Q: The target is the bacterial large ribosomal subunit protein uL30: MTSNAQSGSAARVTLEQTKSPIGRPAEQRATLKGLGLNKIGRRSSLEDTPAVRGMIAKVAHLLRIVEGA

The starting design is a 92-residue minibinder: SNDNSPEARRARRRLIREFHKKALEWAKDFYEDQKEKGKKVTLKDIEDFINEKLRENLEYMYRRYGLGAPSEKTWKSIVKKLLEEMEKFINQ

This is the structural model for those sequences.
């Protein structure tokens, strides 16, 4: 239960929605919303955690990971 | 054959109704987003958006039901109806 100091920021991931969830199971739209994505072309920046990566995997066909320059 | 059955025809009608409703929402979102960015948005721009970004959703919906891809005639009819609705939306 100990959590020593965490200095510095965690790594982040930037996502861009590339496709519409029309006709896909409803949980995929909910997952996009949880990732902060609601329009094609929108970007969202989140902490790169296992939970976020799990959500990305569920909707990998509807987004892309935007790499730094 | 199976694509011409009454069951297939009923399924296609239902899928097209569902697609039309949702595609109209996404076309309106596209229009409003582009306007917010200060861009002039024409019906041609909306048509390009629908063809480039939304056609694959109908294709997926058909495949999920075991149907062959929608015909070009069917797709063009859907696009025409969407653009008629968008013209009304823009001109209000």
């Amino acid at each position: 239960m100990t959590s020593n100091a965490q200095s510095g920021s965690a790594a982040r991931v930037t996502l861009e929605q590339t496709k519409s969830p029309i006709g896909r199971p409803a949980e995929q739209r909910a997952t996009l919303k949880g990732l902060g994505l609601n329009k094609i072309g929108r970007r969202s920046s989140l902490e790169d955690t296992p939970a976020v990566r799990g959500m990305i995997a569920k909707v990998a066909h509807l987004l892309r990971i935007v790499e730094g320059a | 054959s199976n694509d011409n059955s009454p069951e297939a025809r009923r399924a296609r009608r239902r899928l097209i109704r569902e697609f039309h409703k949702k595609a109209l929402e996404w076309a309106k979102d596209f229009y409003e987003d582009q306007k917010e960015k200060g861009k002039k948005v024409t019906l041609k721009d909306i048509e390009d958006f629908i063809n480039e970004k939304l056609r694959e959703n109908l294709e997926y919906m058909y495949r999920r039901y075991g149907l062959g891809a929608p015909s070009e005639k069917t797709w063009k009819s859907i696009v025409k109806k969407l653009l008629e609705e968008m013209e009304k939306f823009i001109n209000q």

Where do they meet?

A: The site is mostly two target loops, T18 to R24 and N38 to I40, with strand residues Q17, G41 and R42 and helix residue R29. The binder faces it with helices 1 and 2. All structures and binding effects here are computed rather than measured, and may be mistaken.

Q: Each trial is compared with the baseline, the best design so far. Is binding preserved in the N57Y variant?

A: No, it's predicted to fall sharply. In helix 2, binder N57 lies against target S20 and I22 and hydrogen bonds to their backbone. The tyrosine variant has no reliable docked structure. A small amide suits exposed backbone, and a bulky ring probably cannot take its place.

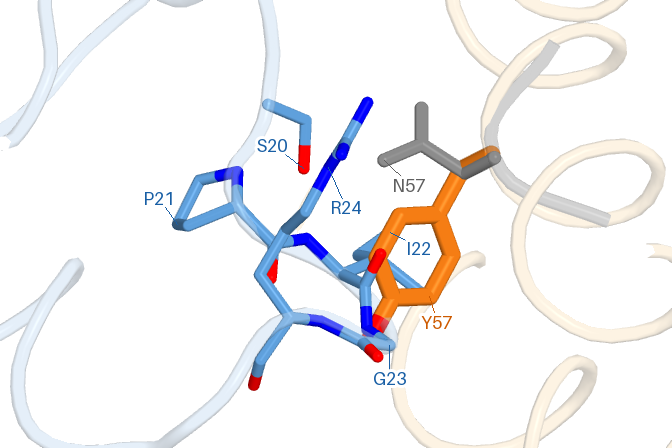
N57Y overlaid on the baseline pose beside target S20 to R24, with the old side chain gray, the new one orange and target residues blue. The close-ups each come from a single predicted structure, whose polar contacts are dashed; a bond that most other predictions lack is treated as absent in the text.

Q: My colleague thinks K22Q with D29G binds more poorly than the baseline. Is that true?

A: No, it's predicted to bind far more strongly, and becomes the baseline. In helix 1, Q22 keeps the lysine's contact with target I22, while G29 gives up the aspartate's salt bridge to target K39 and only grazes it. Elsewhere, binder E25 gains a salt bridge to target R29, and binder K37 a hydrogen bond to the backbone of target G41. The helix may settle better against the site, but neither change can be credited alone.

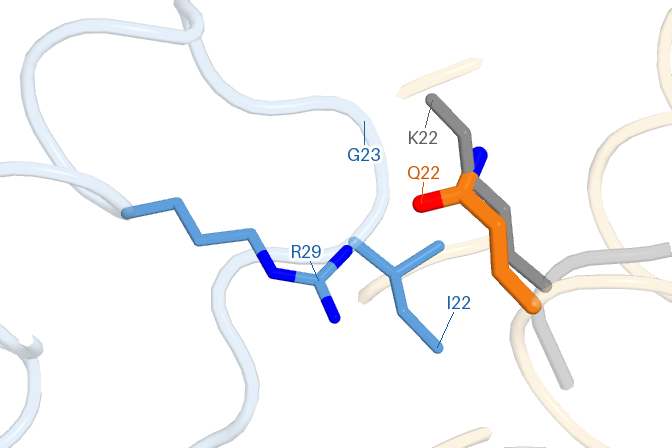
K22Q with target I22, G23 and R29.

Q: I'm thinking about A23I. Worth it?

A: Probably not; a large loss of binding is predicted. Binder A23, in helix 1, just brushes target I22, and with isoleucine the binder cannot be placed confidently. There may be too little room for a branched side chain.

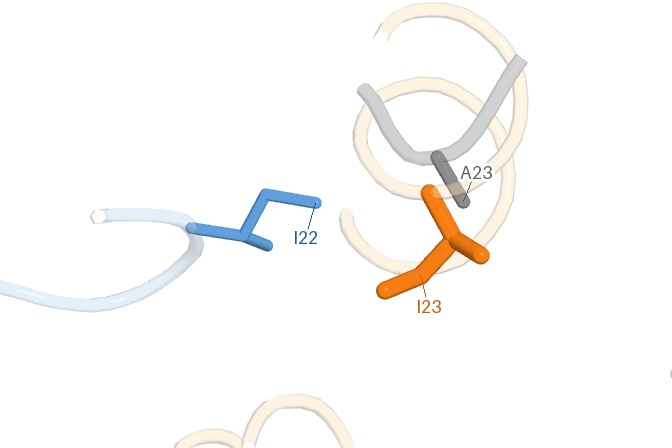
A23I overlaid on the baseline pose near target I22.

Q: Is Q22M with A23V bad news for binding?

A: Yes, the prediction is much worse. Binder Q22 rests against target I22 and A23 lightly touches it, but the variant finds no convincing pose. Valine may crowd position 23 as isoleucine might, though the methionine could also contribute.

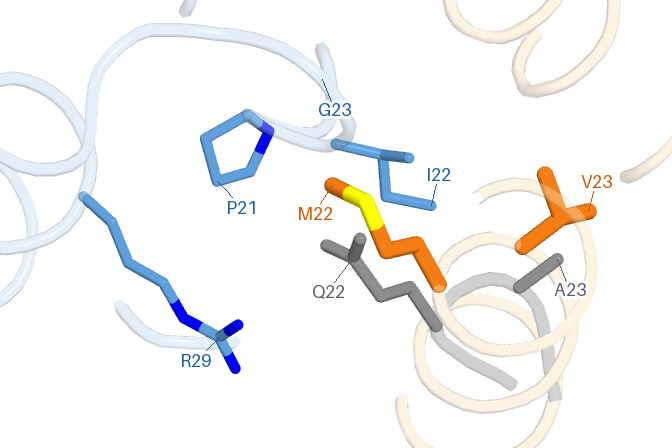
Q22M and A23V overlaid on the baseline pose near target P21, I22, G23 and R29.

Q: Does binding survive F19Y?

A: No, it's predicted to be greatly reduced. Binder F19, in helix 1, sits against target I22, and the variant has no dependable pose. Tyrosine adds only a hydroxyl, which suggests that this hydrophobic contact has little tolerance for extra polarity or length.

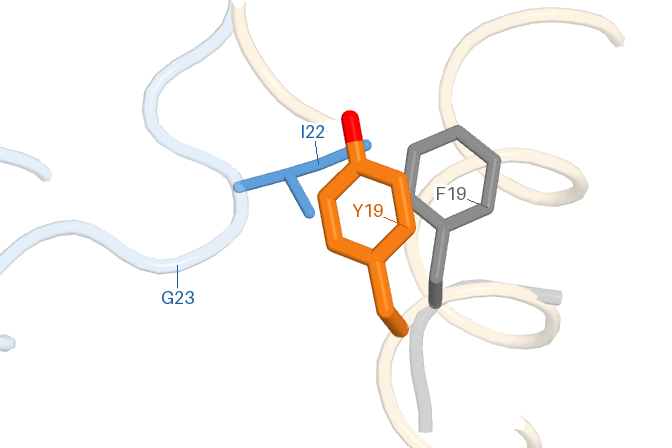
F19Y overlaid on the baseline pose near target I22 and G23.

Q: My colleague expects W26Y with Y65Q to weaken binding. Do you agree?

A: No, predicted binding is stronger, and both changes join the baseline. Binder W26, in helix 1, spans the target loops, touching Q17, S20 to I22 and N38 to I40. Y26 keeps that reach and hydrogen bonds to target Q17. Binder Q22 and N57 gain hydrogen bonds to target R29 and S20 respectively, while binder D33 loses contact with target K39. Position 65, in helix 2, has no stable contact before or after, so Y26 is the likelier cause, though it isn't tested alone.

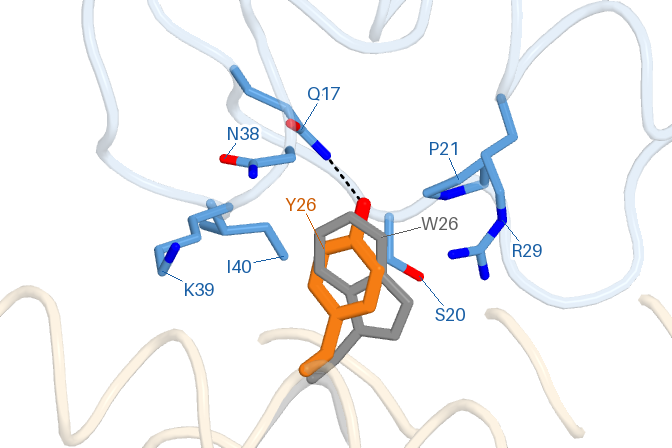
W26Y with target Q17, S20, P21, R29 and N38 to I40.

Q: Would Y26V with G29D be worth making?

A: Probably not; binding is predicted to fall. Of the tyrosine's target partners, V26 keeps only I22. Binder D29 touches target K39 more fully than glycine does, without restoring the original salt bridge. Binder K53 gains a hydrogen bond to the backbone of target T18, but E25 loses its bridge to target R29, and N57 its added bond to target S20. Valine seems too short to span the loops, although the aspartate may share the blame.

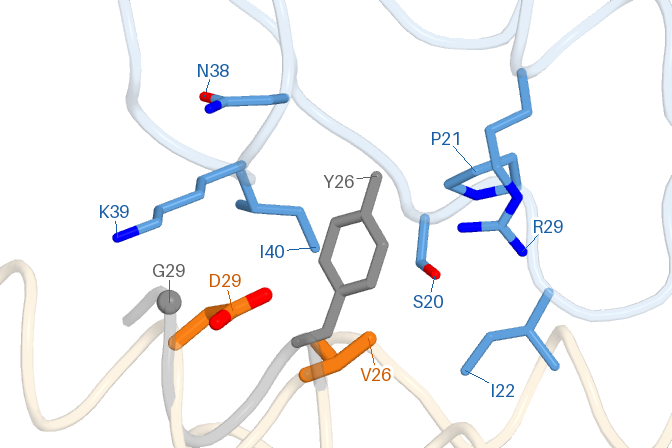
Y26V and G29D with target S20 to I22, R29 and N38 to I40.

Q: Is E25W bad news?

A: Yes, a steep drop in binding is predicted. Binder E25, in helix 1, pairs with the positive charge of target R29, and the tryptophan variant cannot be docked with confidence. Lost charge, added bulk or both could be responsible.

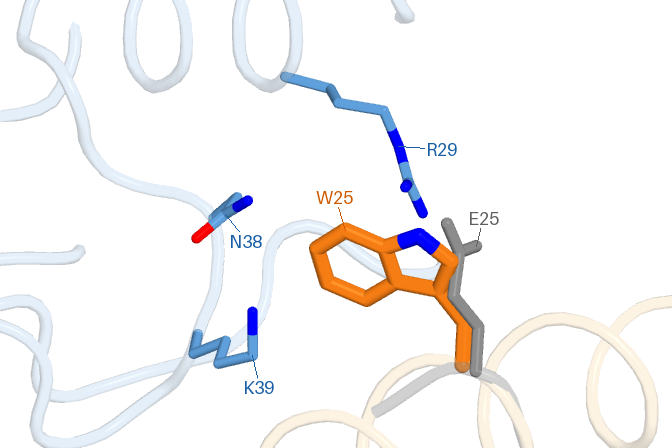
E25W overlaid on the baseline pose near target R29, N38 and K39.

Q: Is binding preserved with D33E and E36P?

A: Yes, essentially preserved in the prediction, and the baseline stays. Binder D33 and E36, in helix 1, both form salt bridges with target R42. E33 keeps its bridge, whereas P36 has no lasting contact. The bridge from position 36 may be dispensable, unless the longer E33 compensates.

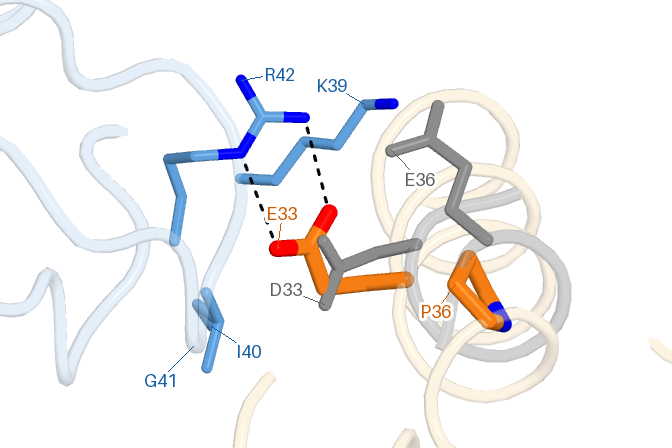
D33E and E36P with target K39 to R42.

Q: Does E32D bind more poorly, as my colleague suspects?

A: No, predicted binding is comparable, and the change isn't kept. Binder E32, in helix 1, only skims target K39, and the shorter aspartate makes no steady contact. So marginal a touch probably contributes little.

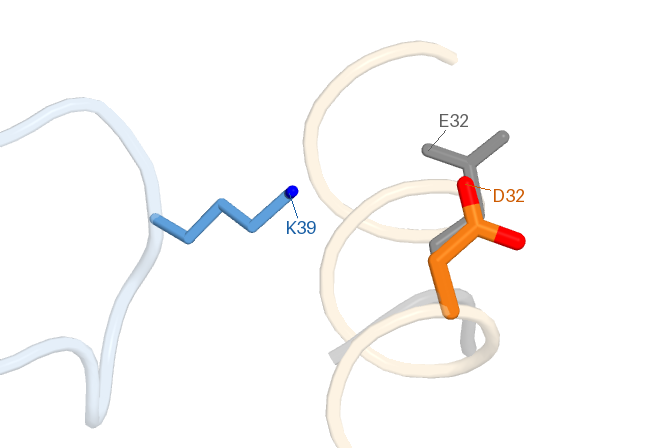
E32D with target K39.

Q: What about A23I with E56Y? Worth it?

A: Probably not; binding is predicted to fall a long way. Binder I23 grazes target I22 as alanine does. In helix 2, E56 lies against target K19, whereas Y56 merely brushes target R24. Binder Y26 also loses contact with target N38. A23I fares badly alone on an earlier baseline, so this loss can't be pinned on E56Y.

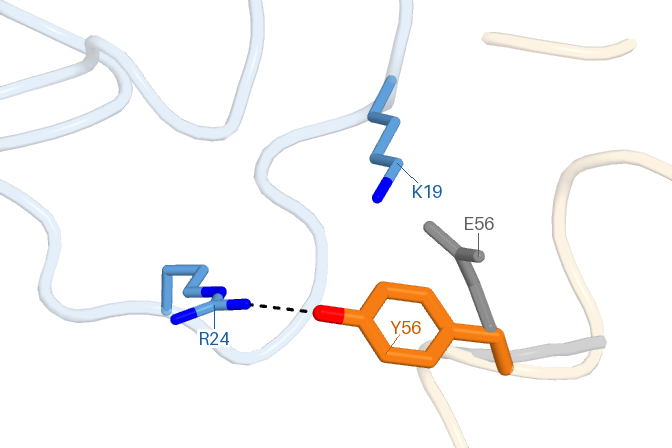
E56Y with target K19 and R24.

Q: Is Q22V with N57W bad news for the binder?

A: Yes, predicted binding is far weaker, with no trustworthy pose. In the baseline, both binder residues touch target I22; Q22 hydrogen bonds to target R29, and N57 to target S20 and the loop backbone. Both amides go at once, but the result echoes N57Y and suggests that large rings don't fit at 57.

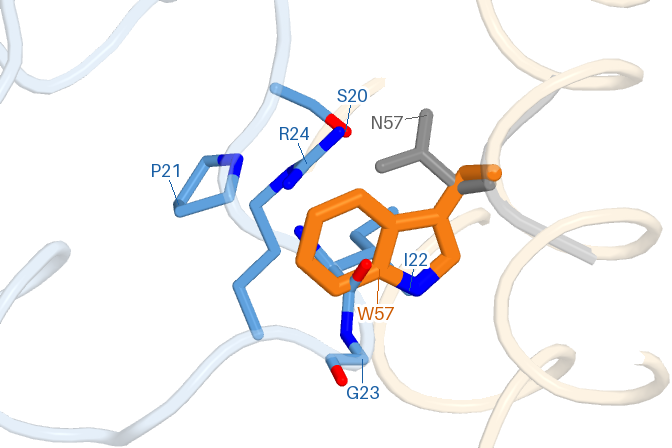
N57W overlaid on the baseline pose beside target S20 to R24.

Q: Does the Y60V variant retain its binding?

A: No, it's predicted to be reduced. Binder Y60, in helix 2, lies across target G23 and R24, while V60 makes no persistent contact. Binder N57 also loses its added hydrogen bond to target S20. A broad ring can cover glycine and the flank of an arginine, which valine probably cannot reach.

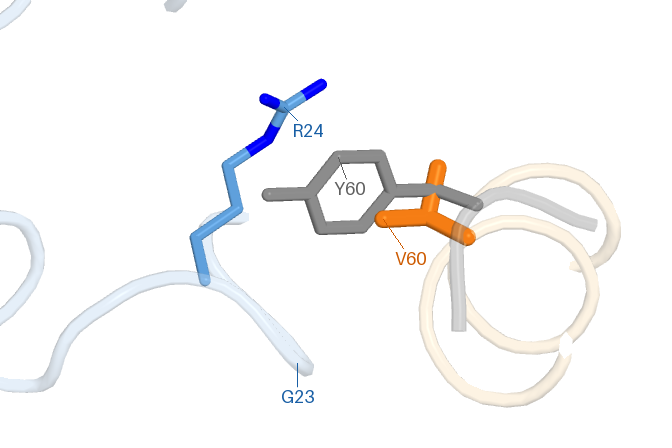
Y60V with target G23 and R24.

Q: My colleague thinks Y60S with M61Q binds less well than the baseline. Is that so?

A: Yes, the prediction agrees with your colleague. Binder S60 loses the ring's contacts with target G23 and R24, while neighbouring Q61 touches G23 as methionine does. Binder N57 again loses its added bond to target S20. The missing ring could explain this, leaving the effect of M61Q uncertain.

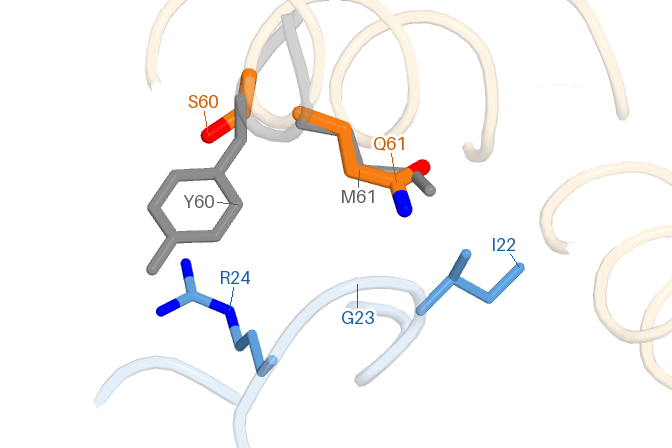
Y60S and M61Q with target I22, G23 and R24.

Q: Is Y26V with R64S worth a try?

A: Probably not; weaker binding is expected. Binder V26 again touches only target I22, giving up the Q17 hydrogen bond and the other loop contacts. Binder E25 loses its bridge to target R29, and N57 its added bond to target S20. In helix 2, R64 bonds to the backbone of target G23 in the starting design, but has no stable contact in this baseline, and S64 has none either. That points toward the lost ring as the cause.

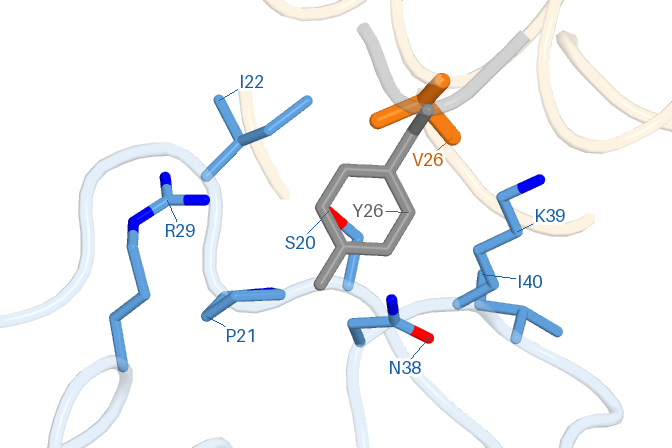
Y26V with target S20 to I22, R29 and N38 to I40.

Q: Is D33L bad news for binding?

A: No, it's good news: predicted binding improves, and this becomes the baseline. Binder D33 forms a salt bridge with target R42, whereas L33 nestles against target G41 and R42. Arginine has a hydrocarbon stem as well as a charge, and covering this patch may be worth more than an exposed ion pair, especially as binder E36 still pairs with R42.

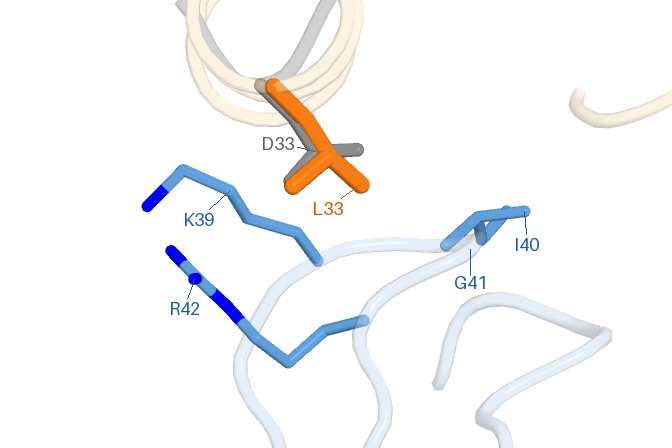
D33L with target K39 to R42.

Q: Which design is best overall?

A: The one carrying K22Q, W26Y, D29G, D33L and Y65Q. It is predicted to bind far better than the start, with a confidently modelled interface. Its sequence is: SNDNSPEARRARRRLIREFHKQALEYAKGFYELQKEKGKKVTLKDIEDFINEKLRENLEYMYRRQGLGAPSEKTWKSIVKKLLEEMEKFINQ

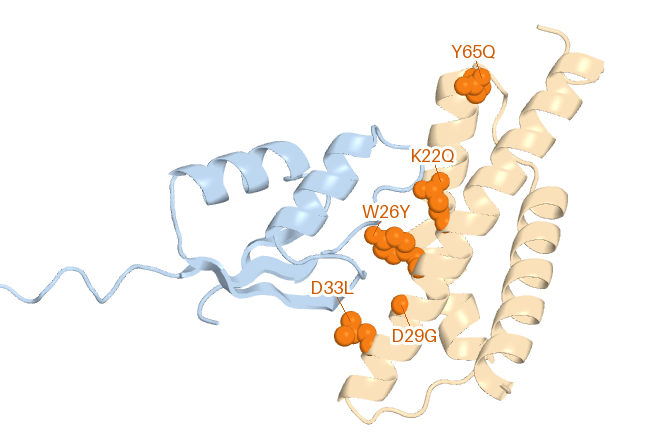
The final complex, with the target pale blue, the binder pale orange and side chains that differ from the start as orange spheres.

Q: What does this target want from a binder?

A: The predictions favor a close fit around target S20 to R24: phenylalanine at binder position 19 against I22, a small alanine at 23, asparagine at 57 bonding to the backbone, and tyrosine at 60 over G23 and R24, with M61 alongside. Tyrosine at binder position 26 spans both loops and bonds to target Q17, while binder F49 meets target I40.

Around that core, they favor binder Q22 and E25 as polar partners for target R29, glycine at 29 in company with Q22, and leucine at 33 against target G41 and R42. Binder positions 32 and 36 appear more tolerant. The changes to avoid are branched side chains at 23, large rings at 25 or 57, a hydroxyl on the ring at 19, and small replacements for the rings at 26 and 60.